Interviewer: The target is a UBC core domain-containing protein from an Acidobacteriota bacterium.

Target sequence: MQQDQFVRSRFPHFRRTTNRGDRIKWRGTLQPSPRSDLYDVEIAYEIPCRPHIQVVTPRLTTWGDLKRQPHTFRDGSLCVHQAHEWHGNKLIAETIIPWTCLWLAFYETWLETGCWLGEGTHPDLPEHSPFGEIVGAAA

Starting nanobody, numbered sequentially along the chain: QVQLVESGGGLVRTGGSLRLSCAASGSVTRLSAFKWYRQAPGLQREWIATIYGNGRVDYASSVEGRFTGSRENEETVYLYLNNLEPEDTAVYYCEVRLLRRGEDYWGQGTQVTVSS

Predicted complex (target, then binder):
């Protein structure tokens, strides 16, 4: 599969953990910066669905009394792009994996400051939500 | 490998004040935000405050203006409880999540009892 070839070429430390069927998964470690923690992530892809990204370890801190982090879907998977920014003809290795690294950098900055520096959707959160204090759209 | 110890609870009259502390010990390379919770008898656990790495604090609306969180250093946070009311009677817990291996660490709690 073309996606797997590019993932393994660009991120040779990622391993395919595919279950049988039309679903492919990769597992690998990401470190957003040299001072960042190490994140063991899993990316699942099944056409025509969008890639599903989870941090396997470490477990991430939640916002307030919510059961999930900022910029996640209800199932806890990471929201690393706007809906229109990805479609099945894009390479996961050039988009999803780098965007997951960026998400983790925003997460670490949020733990330090209480502010999420990336662009994002506006979930229903309390007045002091990090989503309402987006300072600059970091690339 | 990490231990959280809450302290500073006790019996206080209405209108009184207490300072709770939460200290982490053990092999820690980097700590995430600290969170304070409380649980009154028969009720669900309630989030109270999050103390971020730089000392910024977010509060639940139920305690904003009366409670103040602060961070002394990477391993120690405080929660100042002012103008206490009988409804503030609860066991107060802190939680921290280490960035290493994703373990949730909770203390055993410290009892706060507010008498009329």
């Amino acid at each position: 599969m073309q996606q797997d070839q590019f993932v393994r070429s660009r991120f040779p430390h990622f391993r395919r953990t595919t279950n049988r069927g039309d679903r492919i998964k990769w597992r690998g470690t990401l470190q957003p910066s040299p001072r960042s923690d190490l994140y063991d992530v899993e990316i699942a892809y099944e056409i025509p669905c969008r890639p599903h990204i989870q941090v396997v370890t470490p477990r991430l801190t939640t916002w307030g009394d919510l059961k999930r982090q900022p910029h996640t879907f209800r199932d806890g998977s990471l929201c690393v792009h706007q809906a229109h920014e990805w479609h099945g003809n894009k390479l996961i290795a050039e988009t999803i994996i780098p965007w997951t690294c960026l998400w983790l950098a925003f997460y670490e900055t949020w733990l330090e400051t209480g502010c999420w520096l990336g662009e994002g959707t506006h979930p229903d959160l309390p007045e002091h939500s990090p989503f309402g204090e987006i300072v600059g759209a970091a690339a | 490998q990490v231990q959280l110890v809450e302290s500073g609870g006790g019996l206080v009259r209405t209108g009184g004040s207490l300072r709770l502390s939460c200290a982490a010990s053990g092999s820690v390379t980097r700590l995430s935000a600290f969170k304070w919770y409380r649980q009154a008898p028969g009720l669900q656990r309630e989030w109270i405050a999050t103390i971020y790495g730089n000392g910024r604090v977010d509060y639940a609306s139920s305690v904003e203006g009366r409670f103040t969180g602060s961070r002394e250093n990477e391993e120690t946070v405080y929660l100042y409880l002012n103008n206490l009311e009988p409804e503030d009677t609860a066991v107060y817990y802190c939680e921290v999540r280490l960035l290493r291996r994703g373990e949730d660490y909770w203390g055993q709690g410290t009892q706060v009892t507010v008498s009329s």

Designer: All structures and binding outcomes here are computational predictions, and none has been measured.

Interviewer: Is it worth changing the binder's Asn54 to Asp, Arg97 to Phe and Leu99 to Met?

Designer: Probably not; binding is predicted to fall. No reliable pose emerges, so the cause is unclear. Asn54 lies against the target's Glu112, which might repel an aspartate.

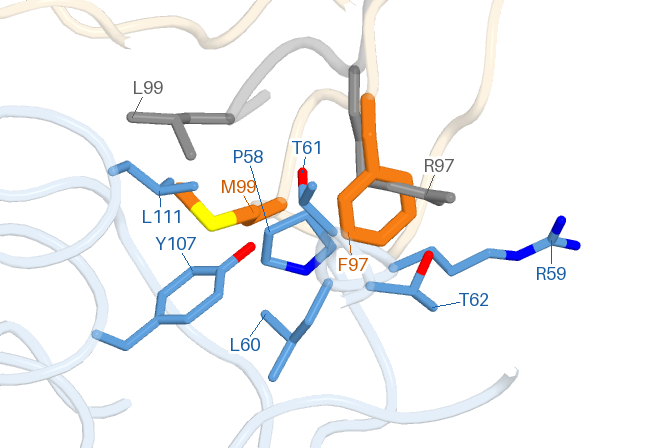
Leu99 to Met and Arg97 to Phe are laid onto the earlier pose near target Arg59, Thr61 and Leu111, with old side chains gray, new ones orange and target residues blue. These views use one predicted model apiece and draw its polar contacts as dashes; the discussion ignores those that don't recur across predictions.

Interviewer: Do Arg30 to Tyr, Tyr52 to Arg and Asp58 to Glu improve on the starting design?

Designer: No, they are a predicted step backward, with no dependable placement. Binder positions 30 and 58 only graze the target, whereas Tyr52 in CDR2 rests on its Trp110, Leu111, Thr113 and Gly114. A charge may suit that patch poorly.

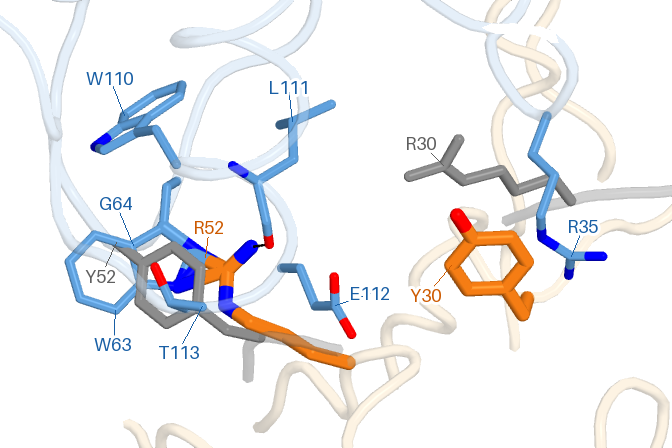
Tyr52 to Arg and Arg30 to Tyr are shown with target Arg35, Trp110 and Leu111.

Interviewer: How would Tyr52 to Val alone change engagement?

Designer: It weakens predicted engagement and leaves the pose uncertain. Valine is hydrophobic but short, so the target's patch around Trp110 probably needs more reach.

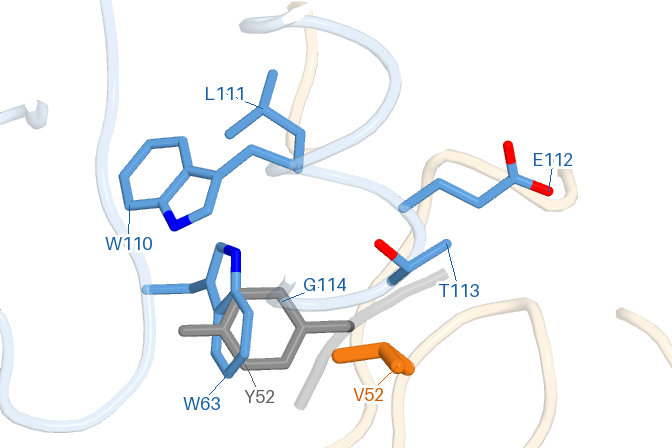
Tyr52 to Val is shown with target residues Trp110 through Gly114.

Interviewer: Does Arg97 to Leu enhance affinity?

Designer: Yes, predicted affinity is enhanced, making this the current lead. In CDR3, Arg97 hydrogen-bonds to the backbone of the target's Arg59 but also brings two positive charges together. Leucine simply rests on the target's Thr61, and the binder's Glu95 gains a salt bridge with Arg59. Relieving the repulsion probably outweighs the lost contacts.

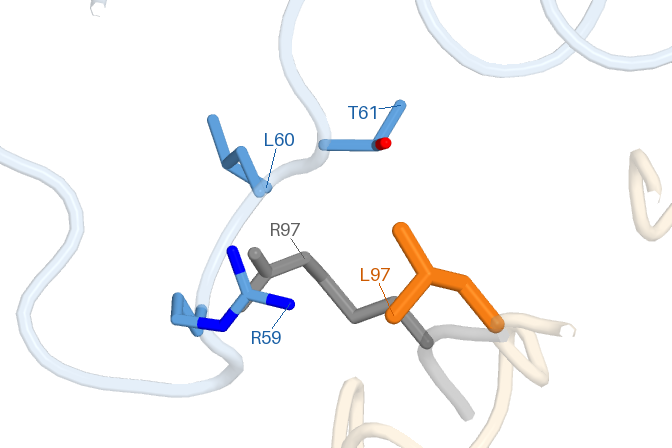
Arg97 to Leu is shown with target Arg59, Leu60 and Thr61.

Interviewer: Should I expect Tyr52 to Lys, Gly53 to Asn and Leu99 to Ile to change binding?

Designer: Yes, much for the worse in the prediction, with no trustworthy pose. The binder's Gly53 forms backbone hydrogen bonds with the target's Leu111 and Glu112, where a side chain might crowd the fit. Losing the ring at 52 could also be responsible.

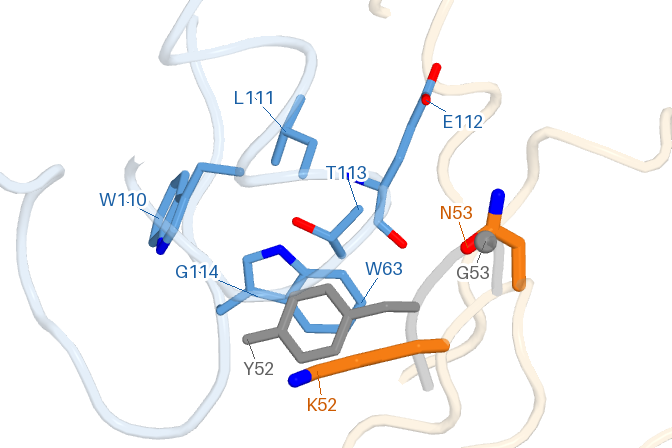
Tyr52 to Lys and Gly53 to Asn are shown with target Trp110, Leu111 and Glu112.

Interviewer: Briefly: Ala33 to Val, Tyr52 to Phe and Leu97 to Tyr?

Designer: They improve predicted binding, and all enter the current lead. Val33 in CDR1 presses on the target's Leu111, which alanine only brushes. Phe52 keeps the ring contacts and regains the target's Trp110. Tyr97 reaches beyond Thr61 to the target's Leu60 and Leu111, hydrogen-bonding to its Tyr107 and Arg59 backbone. The binder's Arg30 gains a salt bridge to Glu112, while Glu95 loses its own. Fuller burial of Leu111 may explain the gain, but no substitution can take sole credit.

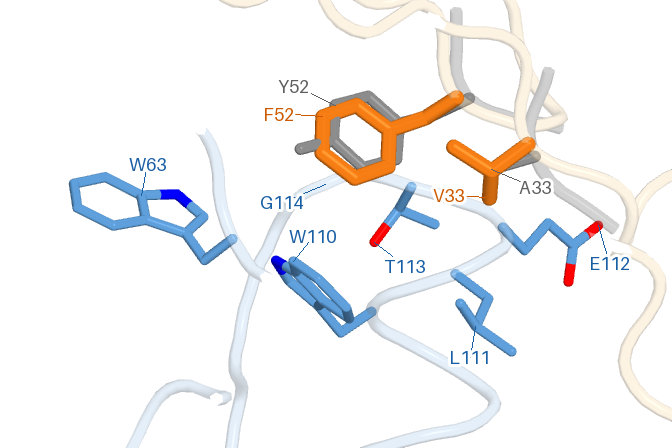
Tyr52 to Phe and Ala33 to Val are shown with target Trp110, Leu111 and Thr113.

Interviewer: Are Phe52 to Leu, Arg101 to His and Asp104 to Tyr worth making?

Designer: Probably not; binding is predicted to fall sharply. Leu52 leaves the target's Trp110 and Leu111 for Trp63 and Glu112, and the binder's Gly53 loses its bond to Leu111. Tyr104 trades a salt bridge with the target's Arg59 for packing and a hydrogen bond to Thr61. Binder position 101 stays peripheral.

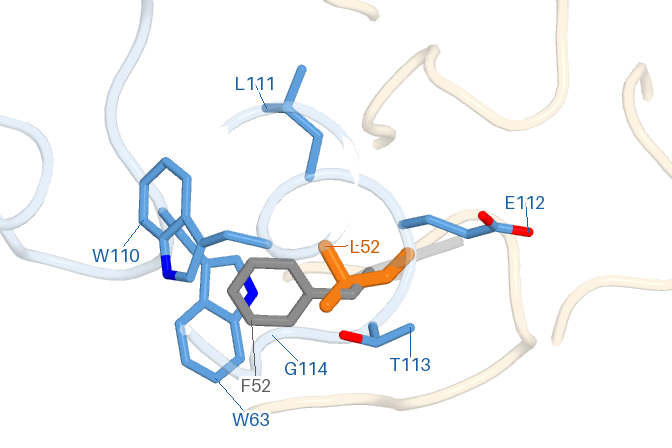
Phe52 to Leu is shown with target Trp63, Trp110 and Leu111.

Interviewer: Is Phe52 to Leu an improvement alongside Arg56 to Lys and Gly102 to Asp?

Designer: No, that is a large predicted step backward, without a credible pose. Besides the ring, it puts two hydrogen bonds at risk: binder Arg56 to the target's Gly114 backbone, and the binder's Gly102 backbone to target Arg59.

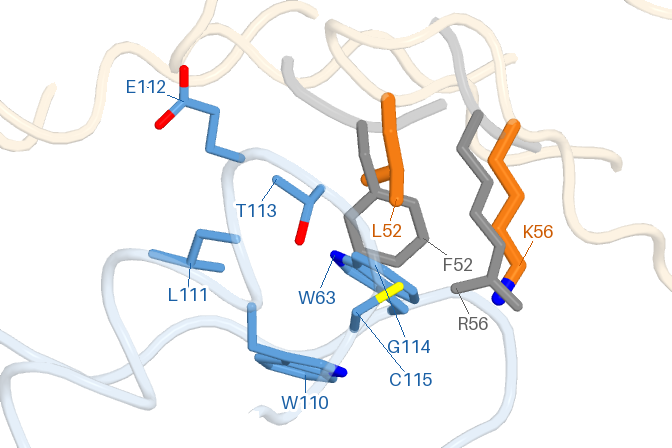
Phe52 to Leu and Arg56 to Lys are shown with target Trp110, Thr113 and Gly114.

Interviewer: How would Gly53 to Gln, Arg56 to Ile and Tyr97 to Trp affect engagement?

Designer: They greatly weaken predicted engagement, and no clear pose forms. Glutamine may crowd the close backbone pairing, isoleucine cannot make arginine's side-chain hydrogen bond, and tryptophan lacks tyrosine's hydroxyl. Any of these could contribute.

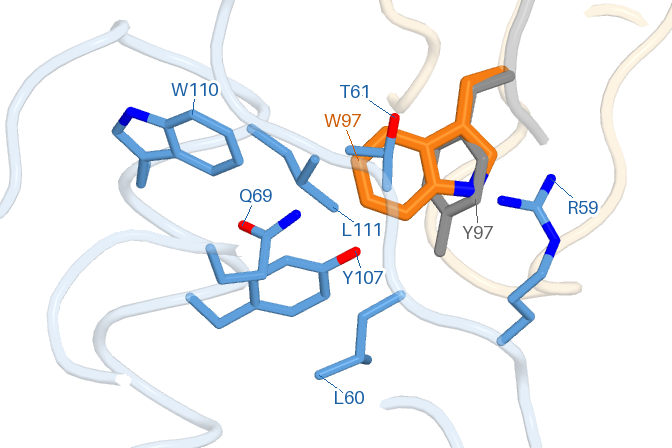
Tyr97 to Trp is laid onto the earlier pose near target Thr61, Tyr107 and Leu111.

Interviewer: Do Tyr97 to Ser, Glu103 to Arg and Asp104 to Gly enhance affinity?

Designer: No, predicted affinity is diminished. Serine only skims the target's Thr61, giving up tyrosine's packing and hydrogen bonds. Gly104 forfeits the salt bridge to the target's Arg59, and Arg103 hardly reaches that residue. Both bulk and charge pairing are lost.

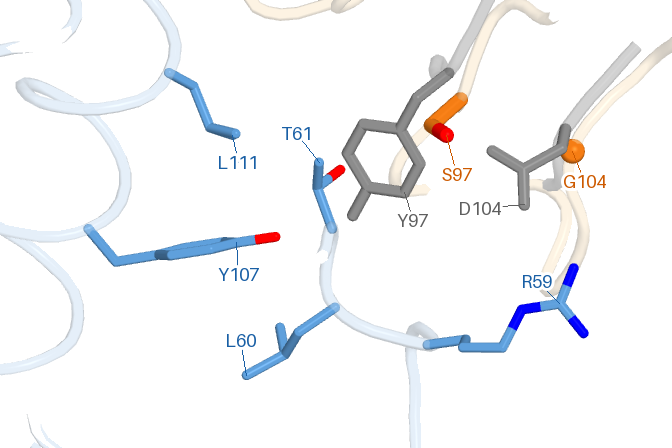
Tyr97 to Ser and Asp104 to Gly are shown with target Arg59, Thr61 and Tyr107.

Interviewer: Would Phe52 to Tyr, Arg56 to Thr and Tyr97 to Arg leave binding intact?

Designer: No, predicted binding becomes much worse, and the pose is unresolved. Tyr52 and Arg97 both fit the starting complex, so neither prevents docking in itself. Still, arginine would give up Tyr97's ring contacts and could again repel the target's Arg59.

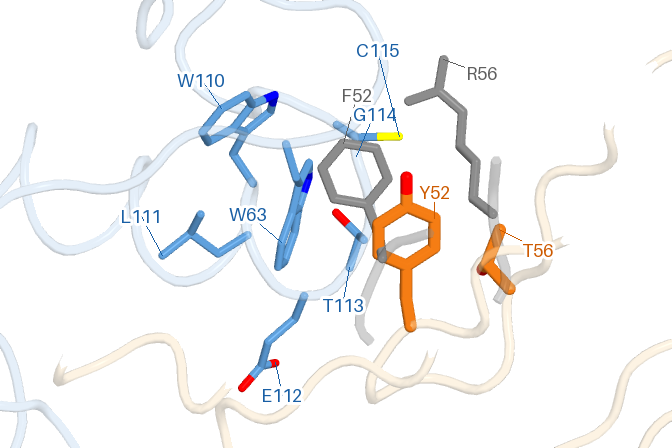
Phe52 to Tyr and Arg56 to Thr are shown with target Trp110, Thr113 and Gly114.

Interviewer: Briefly: Phe52 to Leu, Arg56 to Asn and Asp104 to Trp?

Designer: They severely impair predicted binding. Leu52 again shifts toward the target's Trp63, and binder Gly53 and Tyr97 lose contacts with Leu111. Trp104 lies along the target's Arg59 through Thr61 but cannot form a salt bridge. Asn56 hydrogen-bonds to the backbone of target Thr113 instead of Gly114.

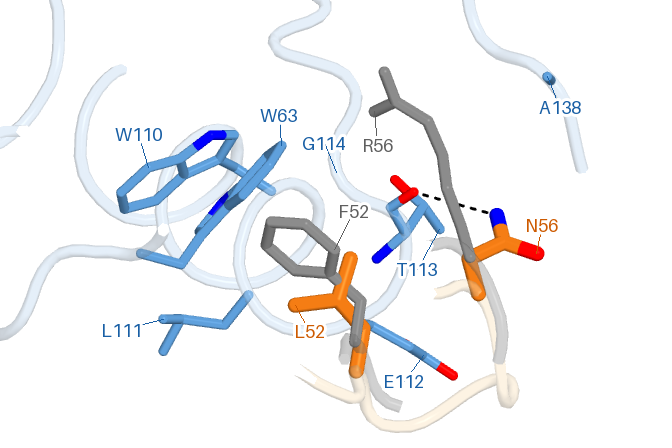
Phe52 to Leu and Arg56 to Asn are shown with target Trp63, Leu111 and Thr113.

Interviewer: Is it worth trying Val28 to Ser, Arg56 to Asn and Leu99 to Lys?

Designer: Probably, yes. A gain in binding is predicted, and this candidate becomes the current lead. Lys99 in CDR3 keeps leucine's packing against the target's Asp37 and Leu111, drops Tyr39, and adds salt bridges to Asp37 and Glu108. Its hydrocarbon stem and charged tip plausibly suit this mixed surface, though its effect is not isolated. Asn56 again bonds to the target's Thr113 backbone, and binder position 28 makes no lasting contact before or after.

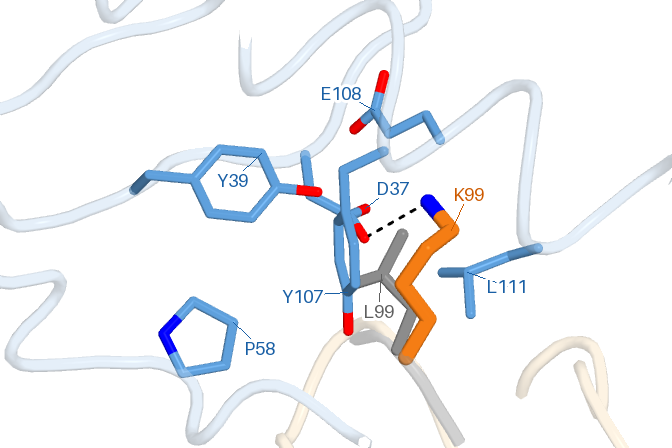
Leu99 to Lys is shown with target Asp37, Glu108 and Leu111.

Interviewer: Do Val33 to Ala, Tyr97 to Arg and Lys99 to Leu improve on the current lead?

Designer: No, they are a major predicted step backward, with no convincing pose. All three outgoing residues touch the target's Leu111, and Lys99 supplies salt bridges too, so several supports probably go at once.

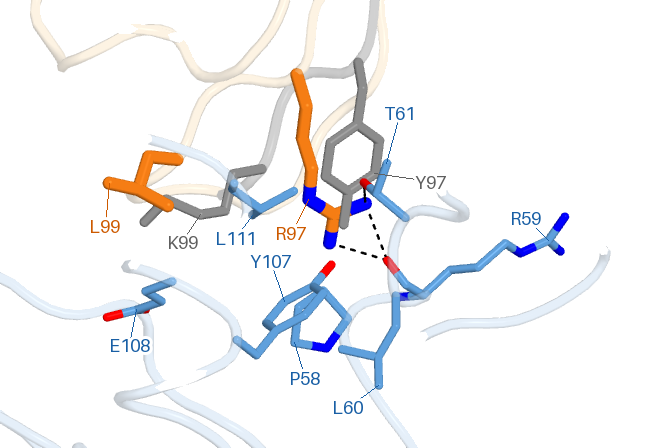
Tyr97 to Arg and Lys99 to Leu are shown with target Arg59, Glu108 and Leu111.

Interviewer: How would Arg30 to Val, Asn54 to Val and Gly102 to Arg change engagement?

Designer: They weaken predicted engagement considerably. Val54 and Arg102 preserve the earlier contacts, including backbone hydrogen bonds. But Val30 gives up the salt bridge to the target's Glu112, and the binder's Lys99 loses its bridge to Asp37. Those losses may outweigh new packing by the binder's Leu31.

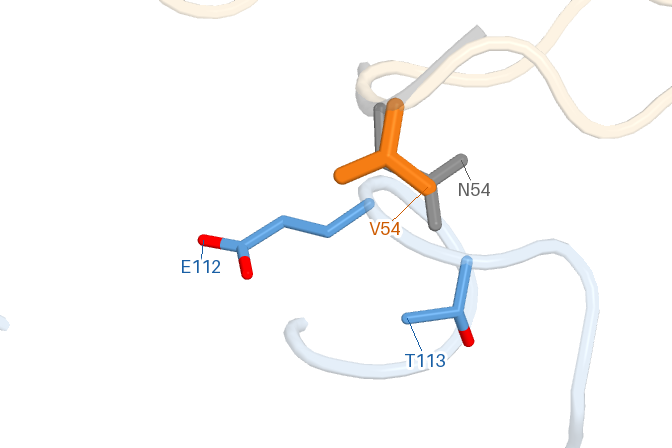
Asn54 to Val is shown with target Glu112 and Thr113.

Interviewer: Do Lys35 to Asn, Phe52 to His and Asp58 to Phe enhance affinity?

Designer: No, predicted affinity is diminished. Asn35 rests on the target's Trp63, losing lysine's hydrogen bonds to Thr61 and Thr62. His52 bonds to the backbone of target Trp110 and Leu111 instead of packing on them, and Phe58 gains the target's Arg68 and Gly114. The new contacts apparently do not compensate.

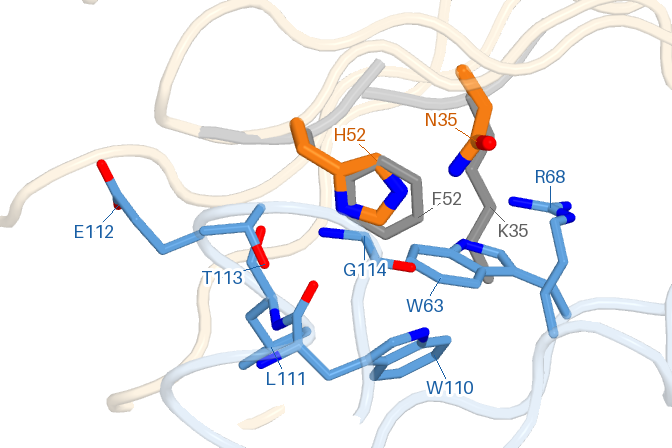
Phe52 to His and Lys35 to Asn are shown with target Trp63, Trp110 and Leu111.

Interviewer: Which design comes out best overall?

Designer: The one carrying Val28 to Ser, Ala33 to Val, Tyr52 to Phe, Arg56 to Asn, Arg97 to Tyr and Leu99 to Lys. Its predicted binding is far better than the start's, with moderate confidence in the interface.

Final sequence: QVQLVESGGGLVRTGGSLRLSCAASGSSTRLSVFKWYRQAPGLQREWIATIFGNGNVDYASSVEGRFTGSRENEETVYLYLNNLEPEDTAVYYCEVYLKRRGEDYWGQGTQVTVSS

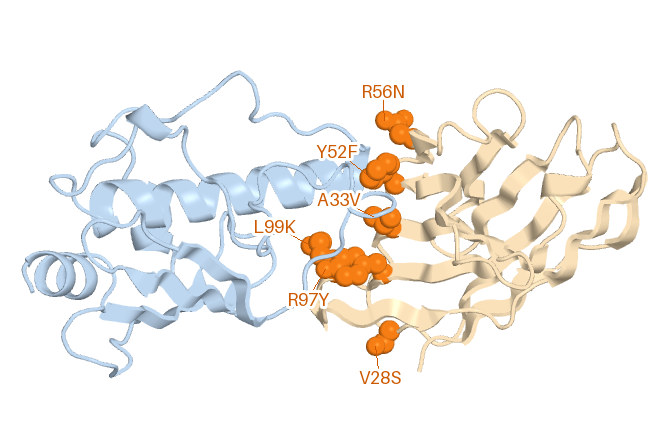
The final complex shows the target in pale blue, the binder in pale orange and the substituted side chains as orange spheres.

Interviewer: What does this target want from a binder?

Designer: The predictions favor surrounding the target's Leu111 with the binder's hydrophobic Val33, aromatic Phe52 and Tyr97, and the stem of Lys99. Tyr97 also hydrogen-bonds to the target's Tyr107 and its backbone at Arg59 and Thr61.

Around that core, they favor complementary charges: binder Arg30 against Glu112, Lys99 against Asp37 and Glu108, Arg100 against Asp37, and Asp104 against Arg59. The binder's Gly53 and Asn54 pair with the target backbone, while its Lys35 and Asn56 add hydrogen bonds and framework Trp47 covers the target's Gly64 and Asp65.

They argue against shrinking or charging binder position 52, placing a positive charge at 97, adding a side chain at 53, and giving up the salt bridges at 30 and 104. Only Tyr52 to Val and Arg97 to Leu appear alone, so the other preferences are inferred from combinations.